The most distinctive residue on this target's binding site is an arginine that the starting binder held in two ways: through a hydrogen bond from its own backbone and through a salt bridge from an acidic side chain. The target is the polyvalent protein metallopeptidase domain-containing protein from the Chryseobacterium group, and the binder is a minibinder of 63 residues. Structures and effects alike were computed, not measured: each effect was inferred by comparing how a structure prediction model rated the interfaces.

Target: MTAEEQEQLSKTPIIKNYVVFNSNQIENIDELDLNIILDEPEELEFTEQDNCEKFIDGLTDRAKLKIEYTKTVHGSYSPTLDVIKMPLRKYFISEQKFYATLFHEIIHWTGHEGRLDRNLKEGFVNREKYSFEELIAEMGSMLLALQFGISDELLNSIRYLKGWSEVNKENRIEHLKSAFIQSKKAKKYLEQF

Starting binder: MDDKFEEAAEFLLELIIILFSDSDPEETREKLEKLRERVRNSSPNSELKNKLISIVFKLLANI

A model of the two together, with the target as the first chain:
Amino acid sequence: MTAEEQEQLSKTPIIKNYVVFNSNQIENIDELDLNIILDEPEELEFTEQDNCEKFIDGLTDRAKLKIEYTKTVHGSYSPTLDVIKMPLRKYFISEQKFYATLFHEIIHWTGHEGRLDRNLKEGFVNREKYSFEELIAEMGSMLLALQFGISDELLNSIRYLKGWSEVNKENRIEHLKSAFIQSKKAKKYLEQF
Amino acid sequence: MDDKFEEAAEFLLELIIILFSDSDPEETREKLEKLRERVRNSSPNSELKNKLISIVFKLLANI
């Protein structure tokens, strides 16, 4: 999505403010009707929000997770800087979408060479490796979402997985299974903090 | 991960595999219904399993 389109989205009524991931690399996504599965977000209960915040605080306090909030419209993780960049919270139309986006980047963060060392920089020169890391990040974020009750975004995550799994369509089931193993390893790594 | 969460995570993987197989819509529905029953009949009293059941229900309503 272009910067102009994202600016247009930020000008919509508060009800429809949301961050759109750039999916230019997934132009061959099948038109599967997963889009009709999406429901309106349910409000996050206070306890669920509190648990998410405690989890994040634990990472920033004990694991030295660095999060920068900027006027960007995309979440990202930089392996070189070892920093997560997030859109400002007010840009998200729901708390669940904010946490789902951040959880995705936290899974990337676990892959840094000082942690689980998934060779993240190689993904910048190898589309198949990039897409495999995205499968890991999205499946790992789904595991966190399941744990913390961010159920509204799980169906959205399935749609996102569909796009990245098409990069290697012939072996997609094996890639999903392999990414799932790595996502569980990432979640287990996060449990120590 | 504790054993209850590990079980829920494996059900989540099964859900994803069902959705990304090359099955026709009717076969997909049948697999989702069987998955829902297995989740419902596994160790009960888990908020995690209730969330999975809800997700499967939403998927079935849109197939």

The arginine is target R172, met by the backbone of binder F20 and the side chain of binder D22. Around it, the site was mostly helical and mixed greasy patches (L146, L154, L155, I158, L161, L176, F180) with lysines. Two binder helices covered it. Helix 1 ran from F5 to F20, with E6 and E10 both paired to target K184. Helix 3 set L48, K51, L52, I55, K58 and L59 along the stretch from L146 to L155.

Each mutant below was built on the best design so far and compared with it.

Mutant 1: F20Y + L59F

Binder F20, near the end of helix 1, lay against target I158, L161, K162 and L176, and its backbone bonded to R172. L59, on helix 3, touched target I37 and L155. The pair of mutations was predicted to be harmless, neither better nor worse, so the starting binder remained the best design so far. Y20 kept the backbone bond to R172, and its side chain added hydrogen bonds to the backbone of L161 and K162. F59 held L155 and exchanged I37 for I158. Both new residues were still aromatic or greasy, which may be why little changed.

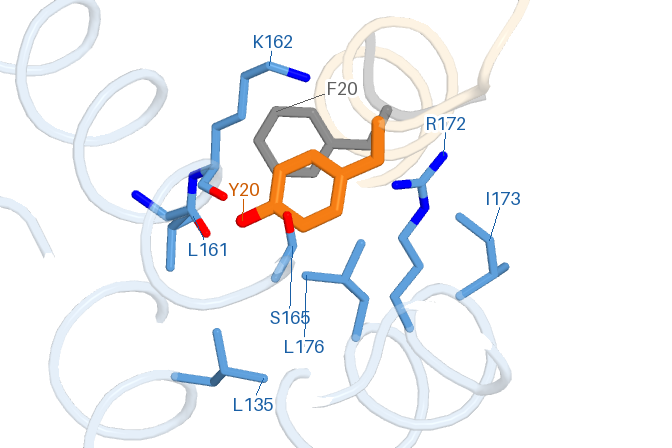
Close-up of F20Y near target L161, K162, S165, R172 and L176, with the old side chain in gray, the new one in orange and the target's residues in blue. These views use one predicted model apiece and draw its polar contacts as dashes; the text counts only contacts that most of the models share.

Mutant 2: M1V + K51E

M1, in the loop before helix 1, rested on target K184 and K187 and made a backbone hydrogen bond to E191. K51, on helix 3, sat against target G149. Changing both was predicted to be harmless, and the best design so far stayed the same. V1 lost all of M1's contacts, while E51 gained L146 and S151, including a hydrogen bond to S151. The whole pose also shifted, so the contacts do not show how gains and losses balanced.

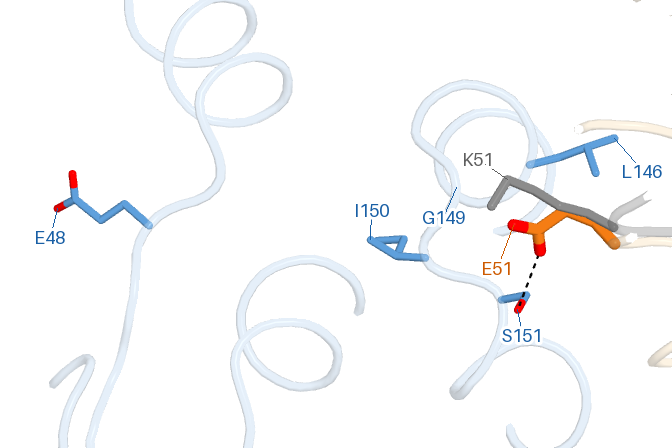
Close-up of K51E near target L146, G149 and S151.

Mutant 3: F5W + F20Y + L52V

F5, at the start of helix 1, covered target L143, L146, Q147 and K187. F20 had the contacts described above, and L52, on helix 3, reached L146. This combination was predicted to be harmful, and it was not carried forward. W5 bonded to the backbone of L143 but let go of L146, and the shorter V52 lost L146 too. M1 also came away from both lysines, while Y20 kept all of F20's contacts. Thinner greasy cover over target L146 is a likely cause, though the three mutations were never separated.

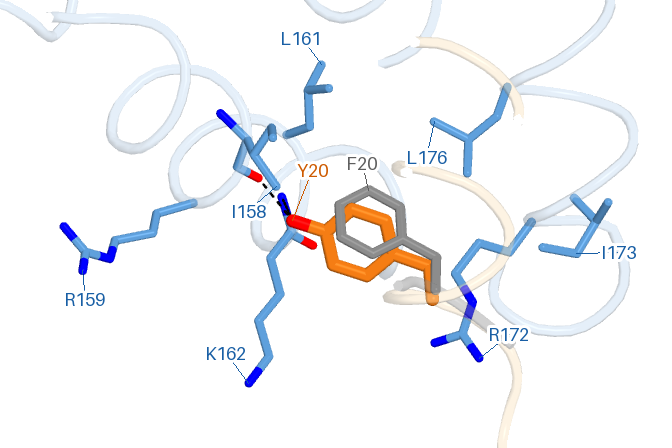
Close-up of F20Y near target I158, L161, K162, R172 and L176.

Mutant 4: A8V + I16L + N62E

A8, on helix 1, only grazed target L146. I16, at the center of the same helix, touched target M142, L161 and L176, and N62, near the end of helix 3, came just within reach of I36. Together the mutations were predicted to be helpful, and all three were carried forward in a new best design. V8 now rested firmly on L146, L16 exchanged M142 for I158, and E62 formed a salt bridge with target R159. The added opposite charge facing R159 may have contributed, but no variant isolated it.

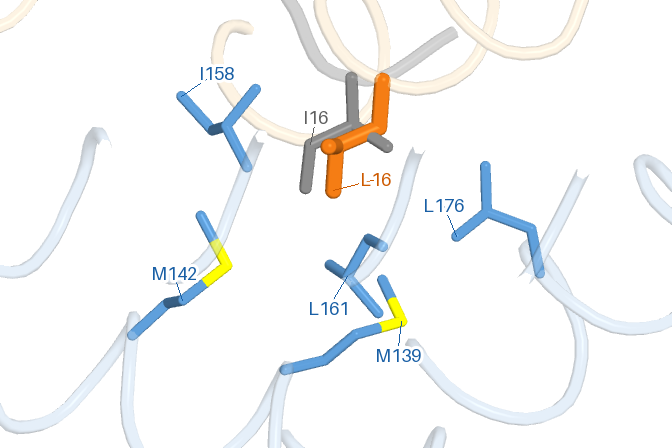
Close-up of I16L near target M139, M142, I158, L161 and L176.

Mutant 5: L15R + I55A + K58R

L15, on helix 1, was at the edge of contact with target I158. On helix 3, I55 lay on L154 and K58 on L155. The predicted effect was strongly harmful, so all three mutations were dropped. R15 found no lasting partner, A55 had little hold on L154, and R58 moved from L155 to P41. The pose shifted as well, and F20 lost W164, R172 and I173 while gaining K162. Alanine's small side chain probably left L154 poorly covered, but the shared blame cannot be divided.

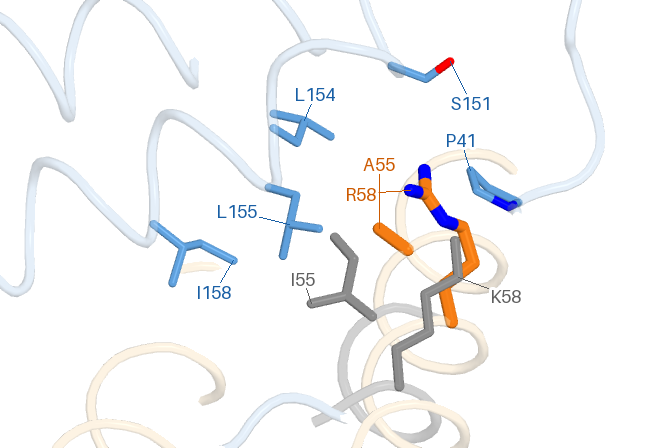
Close-up of K58R and I55A near target P41, S151, L154, L155 and I158.

Mutant 6: E6N + L15Y + F20L

E6 formed a salt bridge with target K184, and L15 lightly met I158. In the best design so far, F20 lay against L161, W164, S165, R172, I173 and L176, with its backbone bonded to R172. The mutant was predicted to be harmful, and the best design so far was kept. N6 could offer K184 only a hydrogen bond, and Y15 had no stable contact. L20 kept L161, L176 and the backbone bond and gained K162, but lost the rest. Removing a negative charge facing a lysine is one plausible reason.

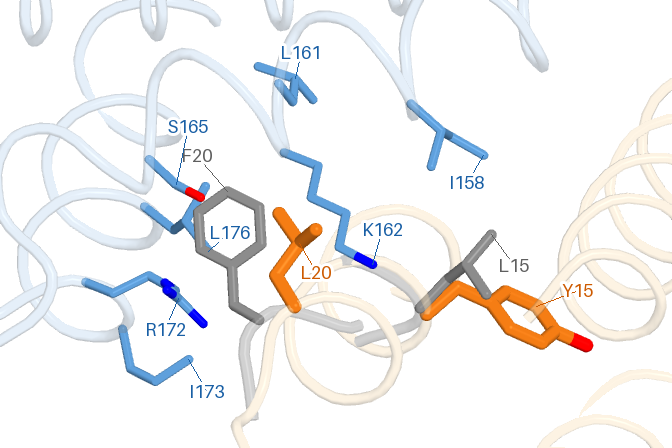
Close-up of F20L and L15Y near target I158, L161, K162, R172 and L176.

Mutant 7: I17F + K51S

I17, on helix 1, rested on target K177, and K51, on helix 3, lay against S151. Swapping them was predicted to be harmful, and neither mutation was retained. F17 actually gained I173 and L176 while keeping K177, so its contacts do not explain the result. S51 had only a faint touch left on S151, and its short side chain may have been part of the problem.

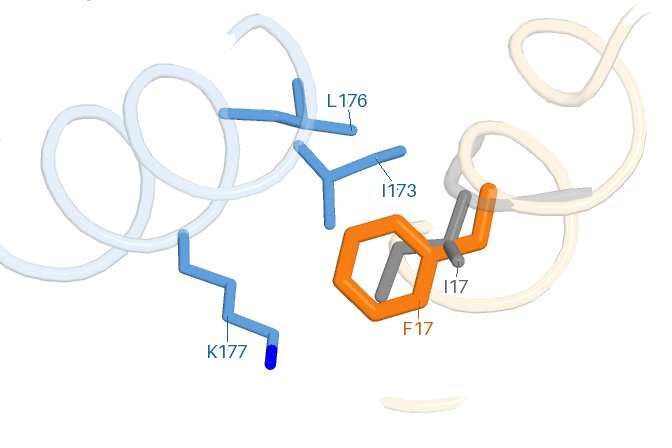
Close-up of I17F near target I173, L176 and K177.

Mutant 8: E10M + L16W

E10, on helix 1, lay on target F180 and formed a salt bridge with K184. L16 filled the space by I158, L161 and L176. The model predicted this mutant to be harmful, leaving the best design so far unchanged. M10 stayed on F180 but gave up the salt bridge. W16 reached M139, M142 and F180 and lost I158. The missing charge pair with K184 is a reasonable suspect, although the large W16 changed at the same time.

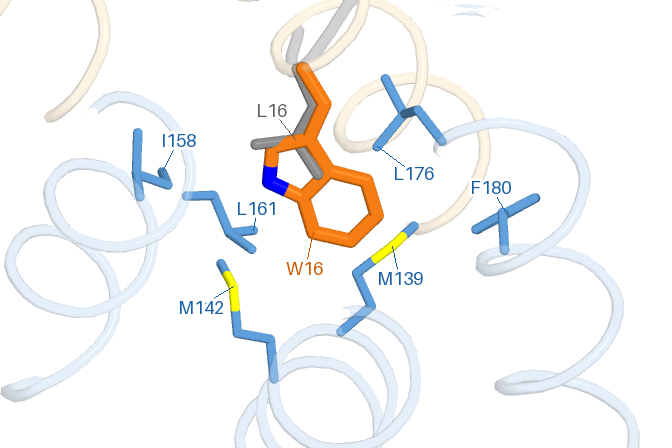
Close-up of L16W near target M139, M142, I158, L161, L176 and F180.

Mutant 9: F5N + L16M + E62Y

F5 still covered target L143, L146, Q147 and K187, L16 still touched I158, L161 and L176, and E62 held its salt bridge with R159. These mutations were predicted to be harmful together and went no further. N5 scarcely reached L146 and Q147, and Y62 lost the salt bridge, keeping only a slight contact with I36. M16 matched L16's contacts, while F20 lost W164, R172 and I173. Replacing a greasy aromatic with a small polar residue over L143 and L146 probably hurt.

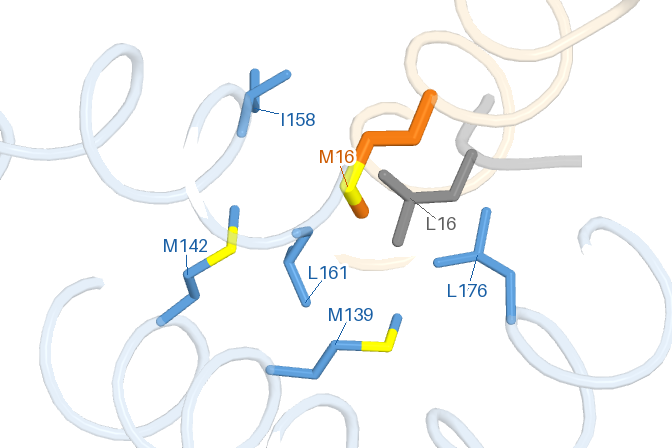
Close-up of L16M near target M139, M142, I158, L161 and L176.

Mutant 10: L13N + F20Y + D22K

L13, on helix 1, touched target L176 and F180. F20 sat in its pocket around L161 and L176, and D22, just after the helix, paired with R172. The result was predicted to be harmful, so the mutations were set aside. N13 kept only F180. Y20 retained L161, L176 and its backbone bond to R172, and K22 made no lasting contact. A positive charge facing a positive arginine would be expected to repel it, which may explain part of the loss.

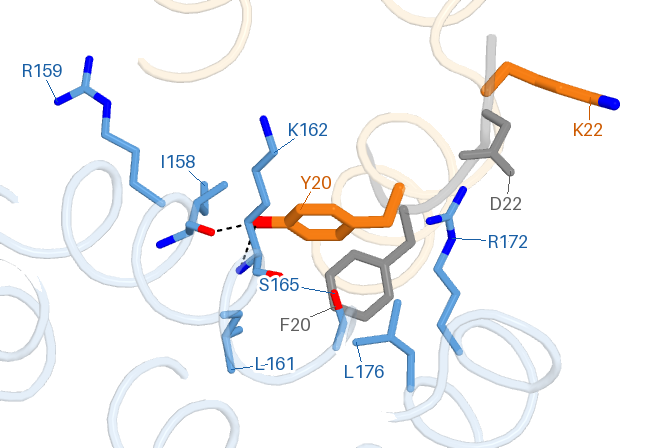
Close-up of F20Y and D22K near target L161, K162, S165, R172 and L176.

Mutant 11: I17Y + F20N + I55F

I17 touched target K177, F20 filled the area around L161, W164, I173 and L176, and I55 lay on L154. The trio was predicted to be harmful, and the best design so far remained in place. Y17 moved to I173 and L176, and F55 extended to L155 and I158. N20 kept the backbone bond to R172 and some contact with R172 and L176, but lost L161, W164, S165 and I173. A small polar side chain fits a greasy pocket poorly, so N20 is a likely contributor.

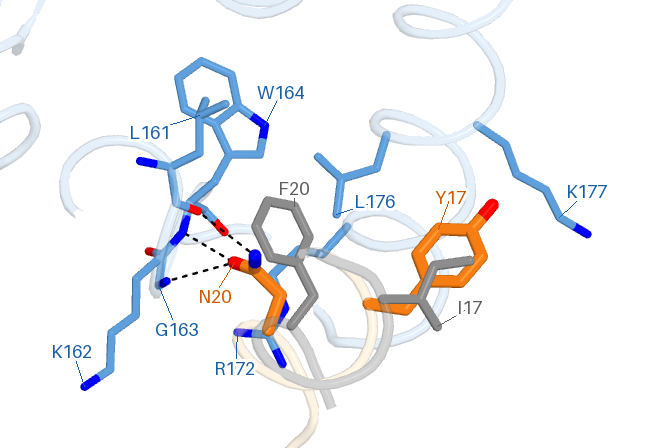
Close-up of F20N and I17Y near target L161, W164, R172, L176 and K177.

Mutant 12: L13F + L19M + I55L

L13 lay against target L176 and F180, the backbone of L19 bonded to K162, and I55 covered L154. The three mutations were predicted to be harmless, with no gain to justify a new best design. F13 added M139 and K177, and L55 added L155 and I158. M19 lost the backbone bond and only brushed I158 and K162. All three positions stayed greasy, which may be why the effect was so small.

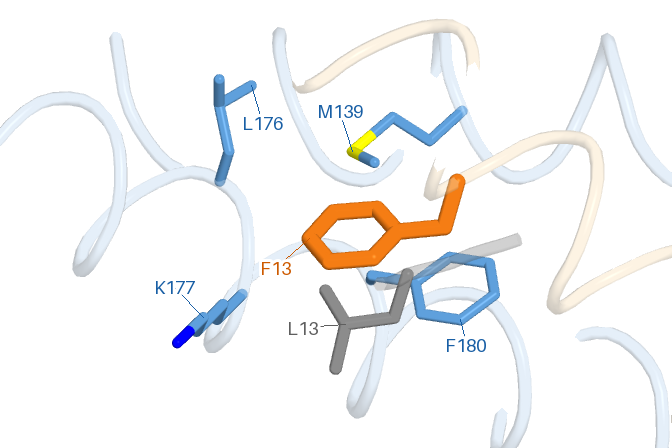
Close-up of L13F near target M139, L176, K177 and F180.

Mutant 13: L48Q + K51M

Both positions lie on helix 3: L48 rested on target L146, and K51 on S151. The double mutant was predicted to be helpful, and both mutations entered the best design so far. Q48 stayed on L146, M51 touched L146, G149 and S151, and neighboring L52 regained L146. Exchanging a charged side chain for a long greasy one beside L146 may have helped, though Q48 arrived with it.

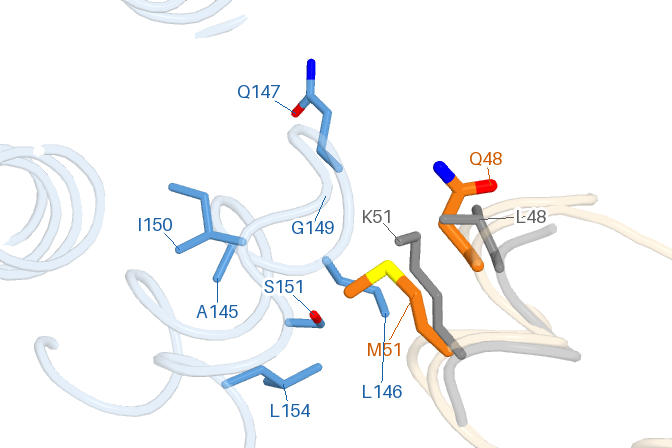
Close-up of K51M and L48Q near target L146, G149, S151 and L154.

Mutant 14: S23N + M51I + I55M

S23, in the loop after helix 1, had no lasting target contact. M51 lay over target L146, G149 and S151, and I55 touched L154 and I158. Again the change was predicted to be helpful, and all three mutations were carried forward. N23 still touched nothing on the target, I51 gave up G149, and M55 gave up I158. On helix 1, L16 gained M139, L19 gained I158 and F20 gained K162, while V8, E10 and L13 each lost a contact. This mixed exchange does not explain the improvement.

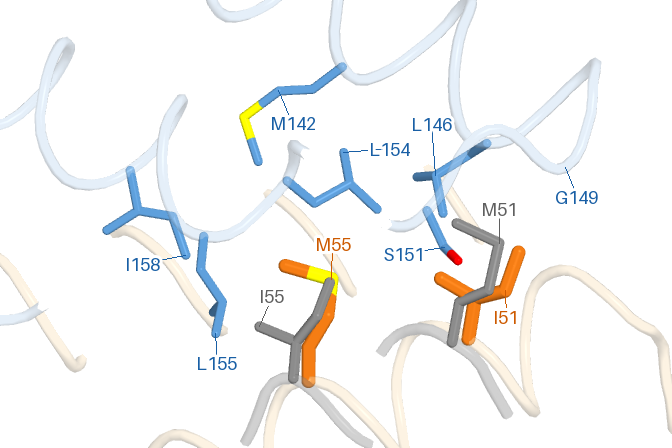
Close-up of M51I and I55M near target L146, G149, S151, L154, L155 and I158.

Mutant 15: I17A + E47D

I17 lay on target K177, and E47, at the start of helix 3, only skimmed G149. The mutations were predicted to be harmless, and the best design so far was left as it was. A17 had only faint contact with I173 and L176, and D47 had none with the target. L13 picked up L176 and K177, which may have made up for the smaller side chain at 17.

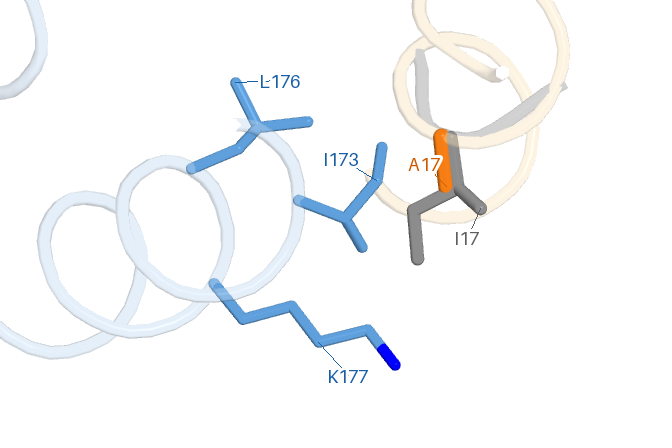
Close-up of I17A near target I173, L176 and K177.

Mutant 16: M1S + S21E

M1 touched target K184 and K187 and made its backbone bond to E191, while S21, near the end of helix 1, lightly met R172 and I173. This mutant, too, was predicted to be harmless and did not replace the best design so far. S1 lost every target contact, and E21 met the same two residues as lightly as before. Binder D2 also came close to E191, a pairing of like charges. M1's contacts at the edge of the site may simply have counted for little.

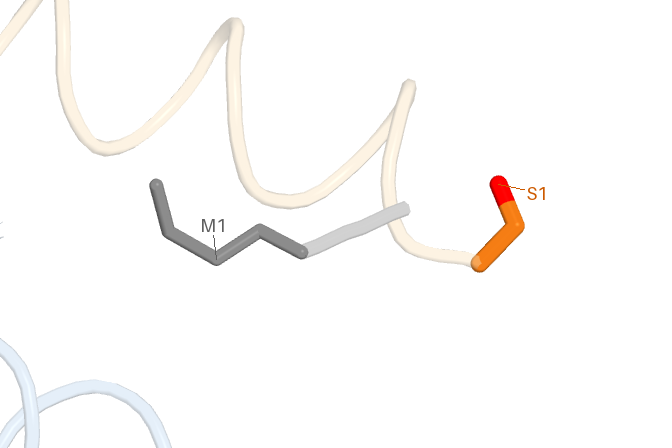
Close-up of M1S with the old binder laid onto the new pose, where no target residue is close enough to be drawn.

The overall best was mutant 14, which carried A8V, I16L, S23N, L48Q, K51I, I55M and N62E relative to the start. It was predicted to be far better than the starting binder, with a confidently modelled interface.

Final binder: MDDKFEEVAEFLLELLIILFSDNDPEETREKLEKLRERVRNSSPNSEQKNILISMVFKLLAEI

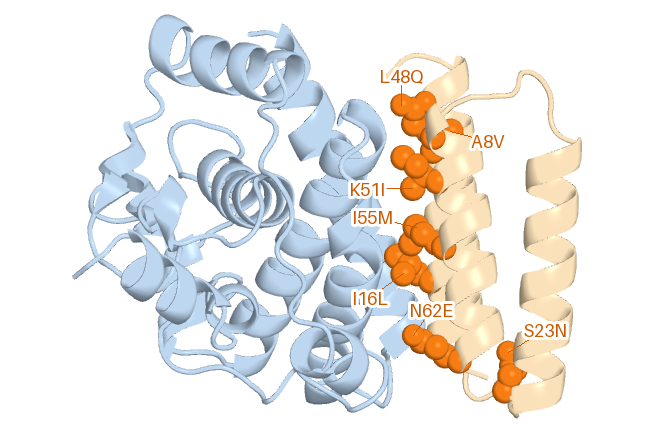
The whole final complex, with the target in pale blue, the binder in pale orange and the side chains that differ from the start as orange spheres.

What this target wants from a binder

The predictions favored a greasy helix 1 edged with acids. Position 20 faced L161 and L176 and suited an aromatic: F20 was never displaced, Y was harmless in one combination, and L and N appeared only in harmful ones. Position 5 favored F over L143 and L146, and position 16 favored L. At 13, L or F served better than N. Position 17 was tolerant of A, while F and Y there came only in harmful sets.

Acids were favored at 6 and 10, facing K184, and at 22, facing R172. Losing or reversing those charges always coincided with a harmful prediction, though never in isolation. E62 arrived in a helpful set, but its salt bridge with R159 was not among the final contacts, so its value is less certain.

On helix 3, positions 51, 52 and 55 favored medium to large greasy side chains along L146 to L154. M and then I at 51 came with predicted gains, as did M at 55, whereas S at 51 and A at 55 came with losses. The end of the binder at M1 looked expendable. The predictions advised most against small or polar residues in the greasy core and positive charge facing R172.